# Substitutions in a nanobody directed at an ABM domain-containing protein

The target was an ABM domain-containing protein.

Target sequence: MIVRIAELEIDPDQIEAYGALLSEEIEASMRLEPGVIFLYALSVKGSRDKVRVIEGYADQAAYEAHLTTPHFLNYKTQTADMVRSLRLIETDPISLNAKNQI

Starting nanobody (VHH), numbered sequentially: QVQLQESGGGLVQAGGSLRLSCTTSGFPMKYYEMSWFRQAPGEEREFVGAISSAGDYTDYADSVKGRFTISRDNAKNTFYLQMNSLKTEDTAVYYCAAGVWADWRSASEYKYWGQGTQVTVSS

Modelled complex:
């Protein structure tokens, strides 16, 4: 399993539009891609332009396939003028648990 | 087939200017963040600067900030590095790189790379 934390800075004037597009992409990924295990998108309290995505993929092939999907590429096109920076943190999972009601 | 081809490298005197181009094909550049990296002999590949997929936002290494300018023309599939006030420490092979979900500053995250162009700054 590949687990990464994406740290994005979003144009402050486009936060609501970005959030809607990110939500749509995440919902499509979870529905259409068995190799996408989880995607959690969050903004930092008090700094809505600072977005964090906790992403889990079954393996490297699942990760690479995700980046070529129409729903991911549509998100990239529509948010192209909204993303001011991206940092990625590679992780070694200590514990991964969630209840079914998220 | 994906290709990135750098051009515009060469020998230039310190204080001079040089403009690098990166021409791309085989992928839809408009989805991709683009970056320049450089590598001097015996050193690791060093981040120079990156530009967002639409071209609205840039990030630069501190060592080049104020001297180098990155731009892109998605309609022409071309990505540029304008280098001004060149110093001998800018001597390196310069690489363009493309990534669709990459840490902008991390070389290991970029999927597509050019072959590099040599820039030599003489004193």
């Amino acid at each position: 399993m590949i687990v990464r934390i994406a740290e994005l800075e979003i144009d402050p004037d486009q936060i609501e539009a970005y959030g809607a597009l990110l939500s749509e992409e995440i919902e499509a990924s979870m529905r259409l891609e068995p190799g996408v295990i989880f995607l959690y998108a969050l903004s930092v309290k008090g700094s809505r332009d600072k977005v964090r995505v906790i992403e889990g993929y079954a393996d490297q092939a699942a990760y690479e396939a995700h980046l070529t999907t129409p729903h991911f590429l549509n998100y990239k096109t529509q948010t192209a003028d909204m993303v001011r920076s991206l940092r990625l943190i590679e992780t070694d999972p200590i514990s991964l648990n969630a209840k079914n009601q998220i | 087939q994906v290709q990135l081809q750098e051009s515009g490298g060469g020998l230039v005197q310190a204080g001079g200017s040089l403009r690098l181009s990166c021409t791309t094909s085989g992928f839809p550049m408009k989805y991709y963040e683009m970056s320049w990296f450089r590598q001097a002999p015996g050193e690791e590949r060093e981040f120079v600067g990156a530009i967002s997929s639409a071209g609205d936002y840039t990030d630069y290494a501190d060592s080049v900030k104020g001297r180098f300018t990155i731009s892109r023309d998605n309609a022409k599939n071309t990505f540029y590095l304008q280098m001004n006030s060149l110093k001998t420490e800018d001597t390196a092979v310069y690489y363009c790189a493309a990534g669709v979900w990459a840490d902008w500053r991390s070389a290991s995250e970029y999927k597509y790379w050019g072959q590099g162009t040599q820039v030599t700054v003489s004193s």

All structures and binding outcomes described here came from prediction, and none was measured.

(1) For binding to the target, changing binder Ala54 to Ser in CDR2 was predicted to be beneficial. The alanine had rested against target Ala80 and Asp81, both in a loop. Serine kept the contact with Ala80 and added a hydrogen bond to its backbone. Elsewhere, binder Tyr57 gained contact with target Asp81 and a hydrogen bond to its backbone, and binder Trp101 reached target Tyr75. The hydroxyl probably helped by pairing with a polar backbone group while adding little bulk. This variant became the running best.

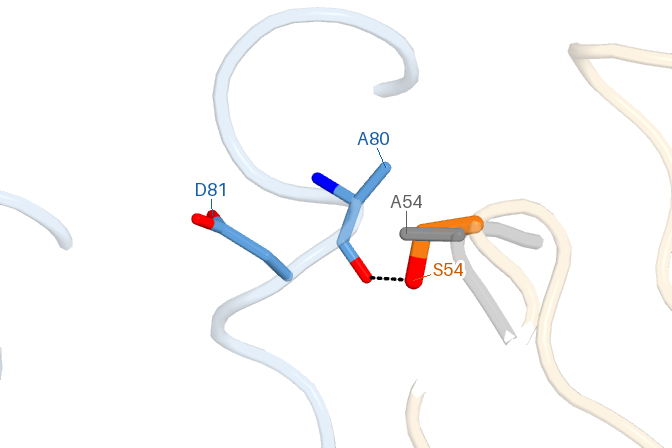
Binder Ala54 to Ser is shown with the old side chain in gray, the new one in orange, and target Ala80 and Asp81 in blue. Dashes in these pictures mark polar contacts in a single prediction; the description keeps to bonds found in a majority of the models.

(2) The call for binder Asp56 to Glu in CDR2 was that predicted binding stayed flat. The aspartate had sat close to target Asp81, placing two negative charges together. Glutamate made contact with the same residue, and binder Tyr57 picked up a contact with target Met82. Lengthening the side chain by one methylene still left an acid beside an acid, which may be why so little changed. The running best kept Asp56.

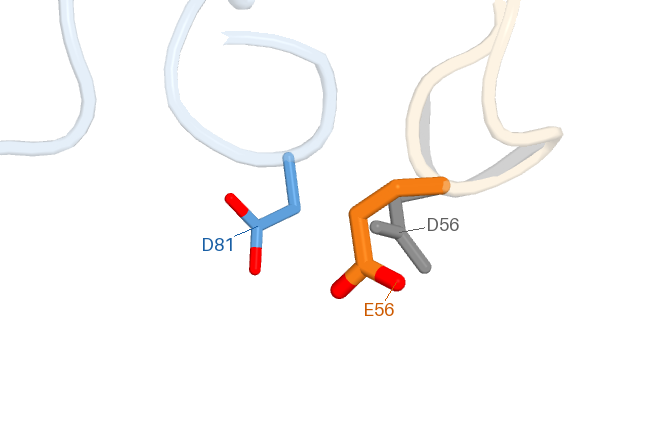
Binder Asp56 to Glu is shown beside target Asp81.

(3) The computed outcome of binder Ala102 to Tyr in CDR3 was a large loss of binding. The alanine had only grazed target Leu86, and the variant could not be placed on the target with confidence, so its contacts were unknown. One plausible reading was that a phenol ring did not fit here or disturbed the shape of CDR3. A residue with little contact does not necessarily have room to grow. Ala102 was retained.

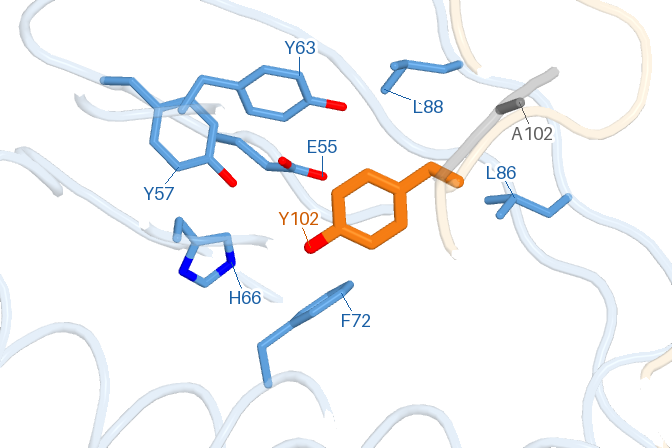
Binder Ala102 to Tyr is shown among target residues including Glu55, Tyr63, Phe72, Leu86 and Leu88.

(4) When Asp56 to Phe was applied to the binder, modelled binding stayed about level. The ring lay against target Asp81, replacing the pairing of like charges. Binder Tyr57 gained contact with target Met82, while binder Arg105 came close to another positive residue, target Arg87. Removing the negative charge was apparently not enough, perhaps because a nonpolar ring offers little to a carboxylate. The substitution was not carried forward.

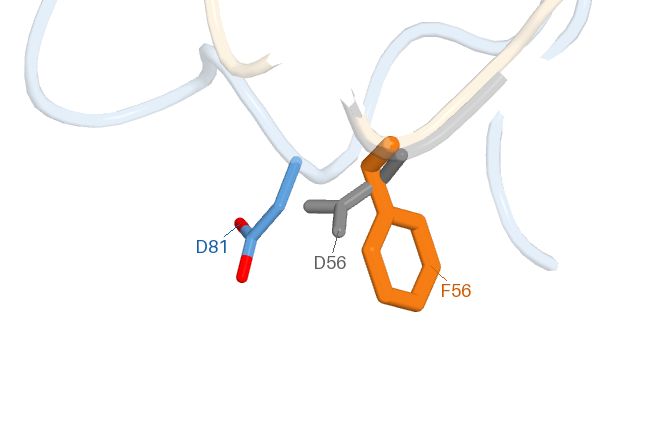
Binder Asp56 to Phe is shown next to target Asp81.

(5) After Ser54 to Asp, Tyr57 to Met and Asp103 to Glu, the binder showed a large loss in predicted affinity relative to the running best. In CDR2, Ser54 had hydrogen-bonded to the backbone of target Ala80, and Tyr57 had lain across target Asp81, Val83 and Arg84 while bonding to the Asp81 backbone. In CDR3, Asp103 had formed a salt bridge with target Arg87 and a hydrogen bond to the backbone of target Leu88. No reliable complex emerged for the variant. An extra acid near target Asp81, the missing aromatic ring or the longer reach of glutamate could each have contributed, but their effects could not be separated. All three were dropped.

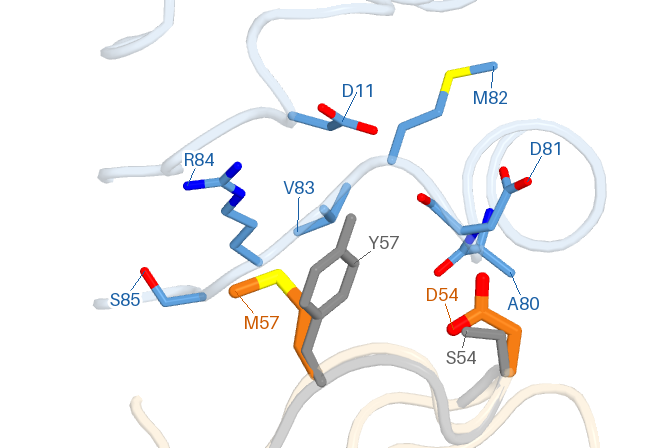
Binder Tyr57 to Met and Ser54 to Asp are shown with the variant laid onto the earlier design's pose, near target Asp11 and Ala80 through Ser85.

(6) For binding to the target, binder Trp104 to Asp in CDR3 was predicted to be very harmful. The tryptophan had covered Arg84, Ser85 and Leu86 on a target strand, and its backbone had hydrogen-bonded to that of Leu86. The variant had no dependable bound position. A short, charged side chain probably could not replace the broad indole surface, which may also have held the two backbones together. Trp104 stayed.

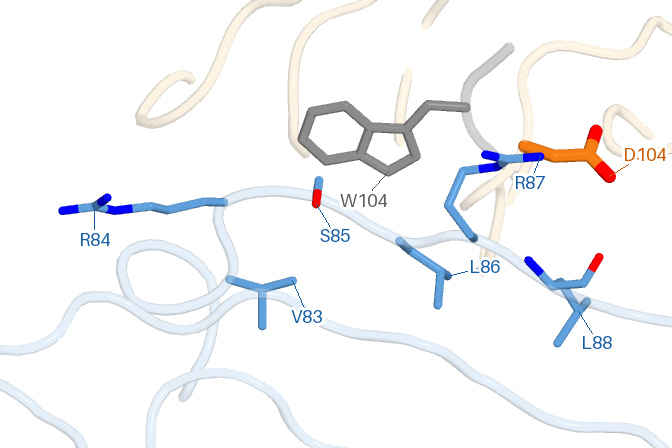
Binder Trp104 to Asp is shown with the variant laid onto the earlier design's pose, along target Val83 through Leu88.

(7) The call for binder Trp104 to Tyr was that computed binding was sharply down. Tyrosine preserved an aromatic ring where tryptophan had met target Arg84, Ser85 and Leu86, yet the complex again could not be modelled confidently. Together with the aspartate result, this suggested that the strand needed the size or shape of the indole, and that aromatic character alone was insufficient. The running best was unchanged.

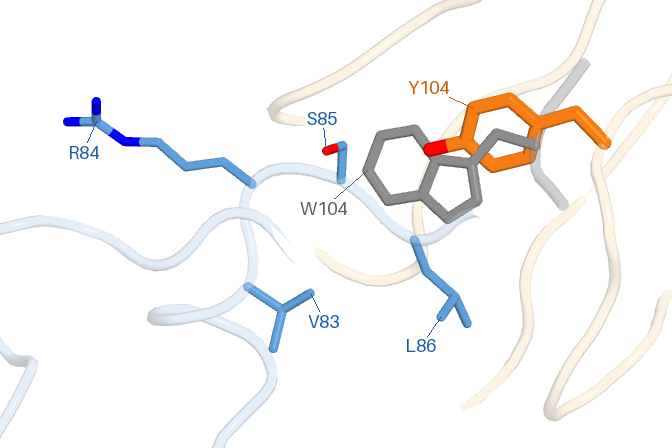
Binder Trp104 to Tyr is shown with target Val83, Arg84, Ser85 and Leu86.

(8) The predicted outcome of binder Asp56 to Lys was a gain in binding. Lysine rested against target Asp81, putting a positive charge where a negative one had been. Binder Ser54 also gained a hydrogen bond to target Asp81, and binder Tyr31 in CDR1 met target Thr77. Because glutamate and phenylalanine had touched Asp81 without benefit, the gain most likely reflected charge complementarity, although this model showed no salt bridge from the lysine. The variant, carrying Ser54 and Lys56, became the running best.

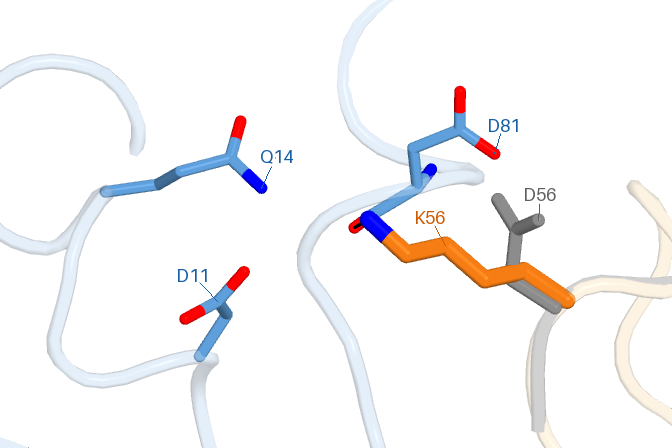
Binder Asp56 to Lys is shown with target Asp11, Gln14 and Asp81.

(9) When Tyr57 to Glu was applied to the binder, predicted binding fell steeply. The tyrosine had hydrogen-bonded to target Asp11 and the backbone of Asp81 while lying against Val83 and Arg84. Glutamate kept only the Arg84 contact. Binder Ser54 lost its hydrogen bond to target Asp81, and binder Trp104 lost both its packing and its backbone bond with target Leu86. New contacts, including a salt bridge from binder Lys56 to target Asp81, did not compensate. A carboxylate seemed a poor substitute for a ring near two target aspartates, and Tyr57 was kept.

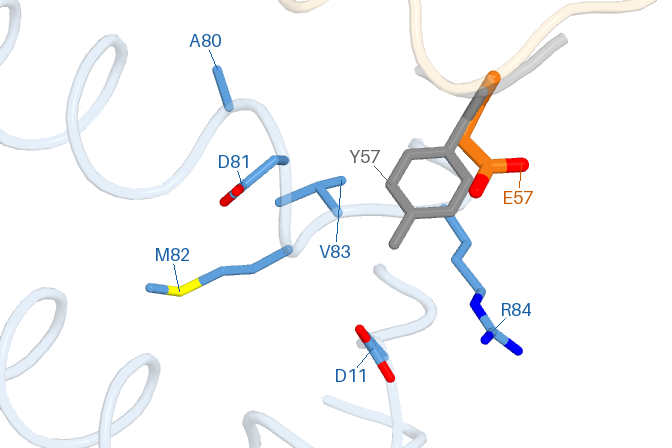
Binder Tyr57 to Glu is shown with target Asp11 and Ala80 through Arg84.

(10) After Asp103 to His, the binder showed a loss in modelled affinity relative to the running best. Histidine still touched target Arg87 but formed no salt bridge with it, and the contact and backbone hydrogen bond with target Leu88 disappeared. Binder Trp104 drew away from target Arg84 and Leu86, and binder Trp101 exchanged contact with target Leu8 for Lys76. The aspartate therefore appeared both to grip the strand and to help seat the nearby tryptophans. The substitution was set aside.

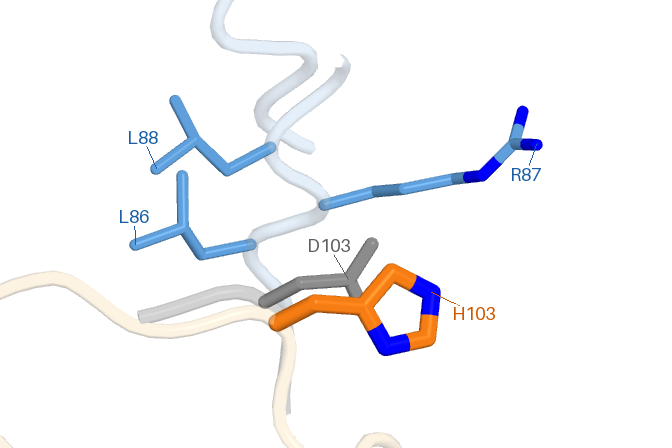
Binder Asp103 to His is shown with target Leu86, Arg87 and Leu88.

(11) For binding to the target, binder Val100 to Trp in CDR3 was computed to be harmful. Valine had touched target Leu67 and hydrogen-bonded through its own backbone to target Lys76. Tryptophan instead bonded to the Leu67 backbone and spread over the target's helical residues Phe72, Leu73 and Lys76. However, binder Trp101 lost its hydrogen bond to target Glu55 and its contact with Ala6, and binder Tyr31 parted from target Leu73. The larger residue seemed to make its contacts at its neighbours' expense. Val100 remained in the running best.

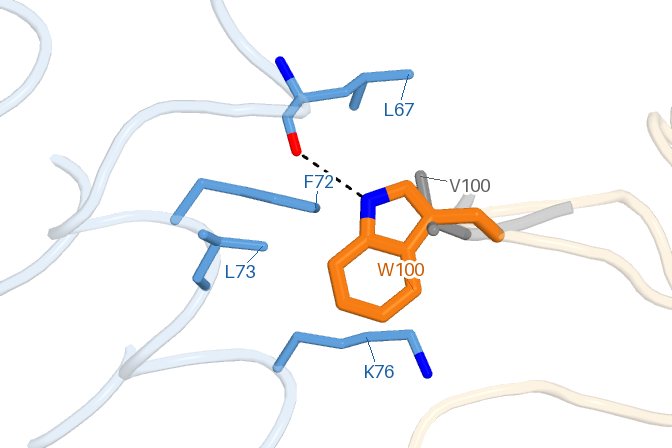
Binder Val100 to Trp is shown with target Leu67, Phe72, Leu73 and Lys76.

(12) The call for binder Glu109 to Trp in CDR3 was that predicted binding was up. Glutamate had formed a salt bridge with target Arg4 but had also sat near the negative charge of target Glu90. Tryptophan lay against both residues and against target Leu88. Relief of the repulsion and the added packing probably outweighed the loss of the salt bridge and of the contact between binder Trp101 and target Ala6. Trp109 joined Ser54 and Lys56 in the running best.

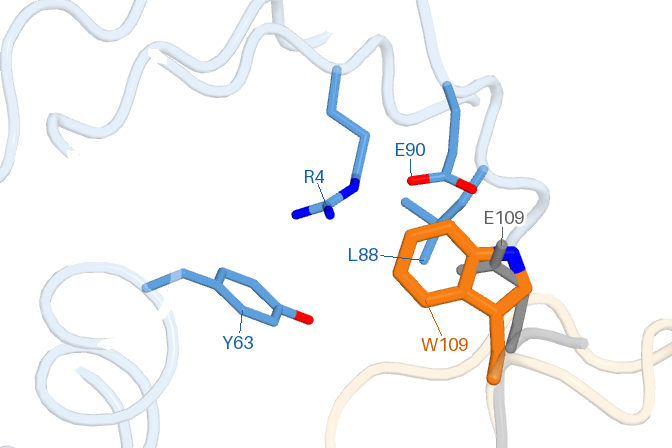
Binder Glu109 to Trp is shown with target Arg4, Tyr63, Leu88 and Glu90.

(13) The modelled outcome of binder Glu33 to Phe in CDR1 was a large loss of binding. The glutamate had formed a salt bridge with Lys76 on a target helix, and with phenylalanine the binder's placement became uncertain. Loss of the charge pair was the simplest explanation, although the bulk of the ring may also have mattered. Glu33 was retained.

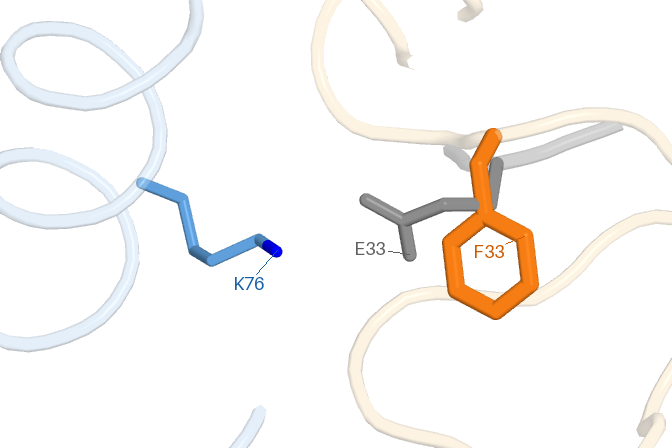
Binder Glu33 to Phe is shown beside target Lys76.

(14) When Tyr57 to Leu, Asp103 to Gln and Trp104 to Tyr were applied together to the binder, predicted binding dropped sharply. The original residues had engaged the target from the loop at Asp81 to the strand at Leu88, and the variant yielded no trustworthy arrangement of the two proteins. Trp104 to Tyr had already caused a large predicted loss alone and may have been sufficient here. Any further cost of removing the ring at position 57 or the charge at position 103 could not be judged. None of the three was kept.

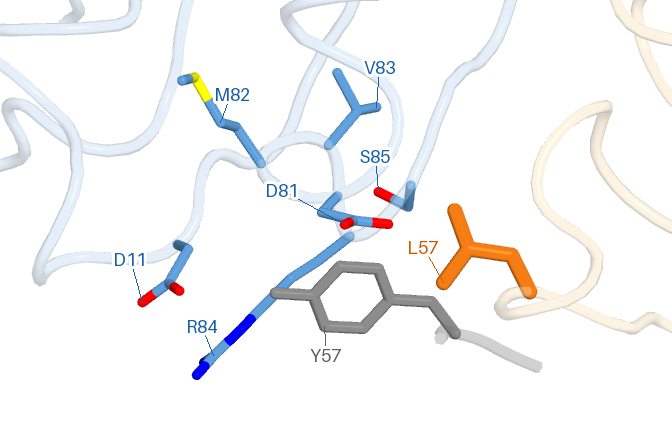
Binder Tyr57 to Leu is shown with target Asp11 and Asp81 through Ser85.

(15) After Ser54 to Gly, Val100 to Ala and Trp109 to Asn, the binder showed a gain in predicted affinity over the running best. Gly54 gave up the serine's hydrogen bonds and only brushed target Ala80 and Asp81. Ala100 lost contact with target Leu67 but kept its backbone bond to Lys76. Asn109 no longer touched target Arg4, but stayed against Leu88 and hydrogen-bonded to Glu90. Binder Trp101 gained contacts with target Ala6 and Tyr63, including a backbone hydrogen bond to the latter. Meanwhile, binder Tyr31 left target Thr77, and binder Tyr57 lost its bond to the backbone of target Asp81. Smaller neighbours may have let Trp101 settle more fully, but no single substitution could be credited. All three entered the running best.

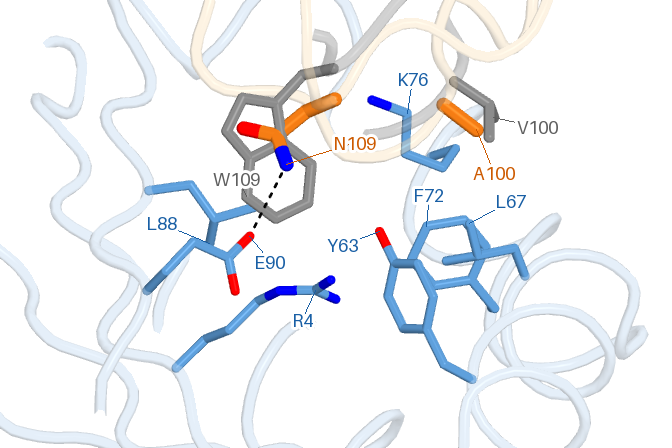
Binder Trp109 to Asn and Val100 to Ala are shown with target Arg4, Tyr63, Leu67, Phe72, Lys76, Leu88 and Glu90.

(16) The call for binder Asp103 to Pro was that computed binding was far down. Proline remained against target Arg87 and Leu88 but made neither the salt bridge nor the hydrogen bond, and binder Trp101 lost its packing against target Tyr63. As with histidine, contact alone did not appear to replace the polar interactions, and proline's rigid ring may also have strained CDR3. Asp103 was kept.

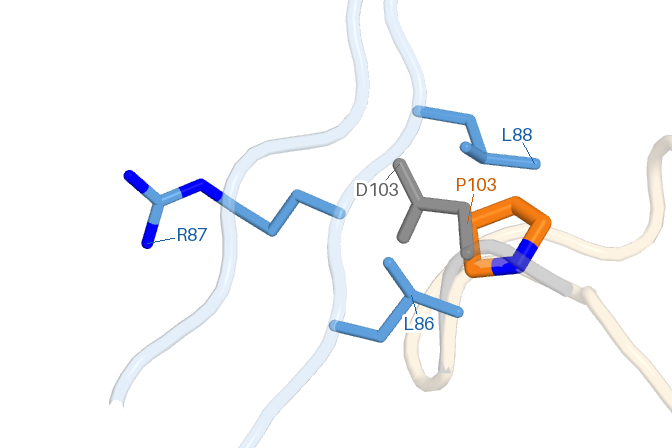
Binder Asp103 to Pro is shown with target Leu86, Arg87 and Leu88.

The best design overall was variant 15, which was predicted to bind far better than the starting nanobody. It differed from the start by Ala54 to Gly, Asp56 to Lys, Val100 to Ala and Glu109 to Asn. Its interface was modelled with confidence and included a salt bridge from binder Lys56 to target Asp11.

Final sequence: QVQLQESGGGLVQAGGSLRLSCTTSGFPMKYYEMSWFRQAPGEEREFVGAISSGGKYTDYADSVKGRFTISRDNAKNTFYLQMNSLKTEDTAVYYCAAGAWADWRSASNYKYWGQGTQVTVSS

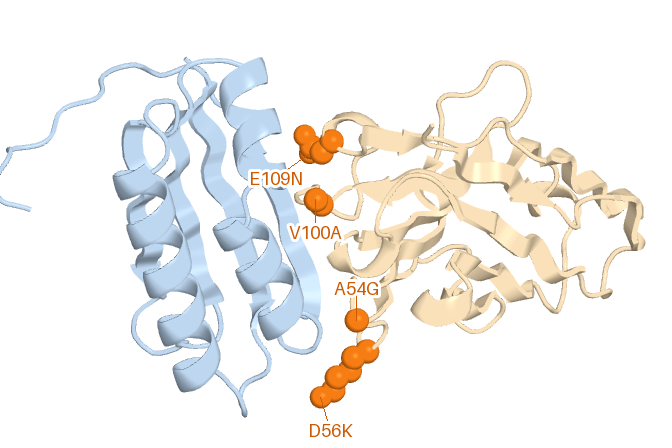
The final complex is shown with the target in pale blue, the binder in pale orange and the side chains that differ from the start as orange spheres.

The predictions favored an interface centred on CDR3. Binder Trp101, which was never varied, sat among largely hydrophobic target residues, including Leu8, Leu67, Phe72 and Leu86, and hydrogen-bonded to Glu55. Along the target strand from Arg84 to Leu88, the models preferred aspartate at binder position 103 and tryptophan at 104. Outside CDR3, they favored an acid at 33 facing target Lys76, tyrosine at 57 across the target loop, and a positive charge at 56 near target Asp11 and Asp81. Small residues suited binder positions 54, 100 and 102, and an uncharged residue able to meet target Leu88 and Glu90 suited 109. The changes to avoid, on these predictions, were bulky rings at 33, 100 or 102, an acid at 57, a smaller side chain at 104, and loss of the carboxylate at 103.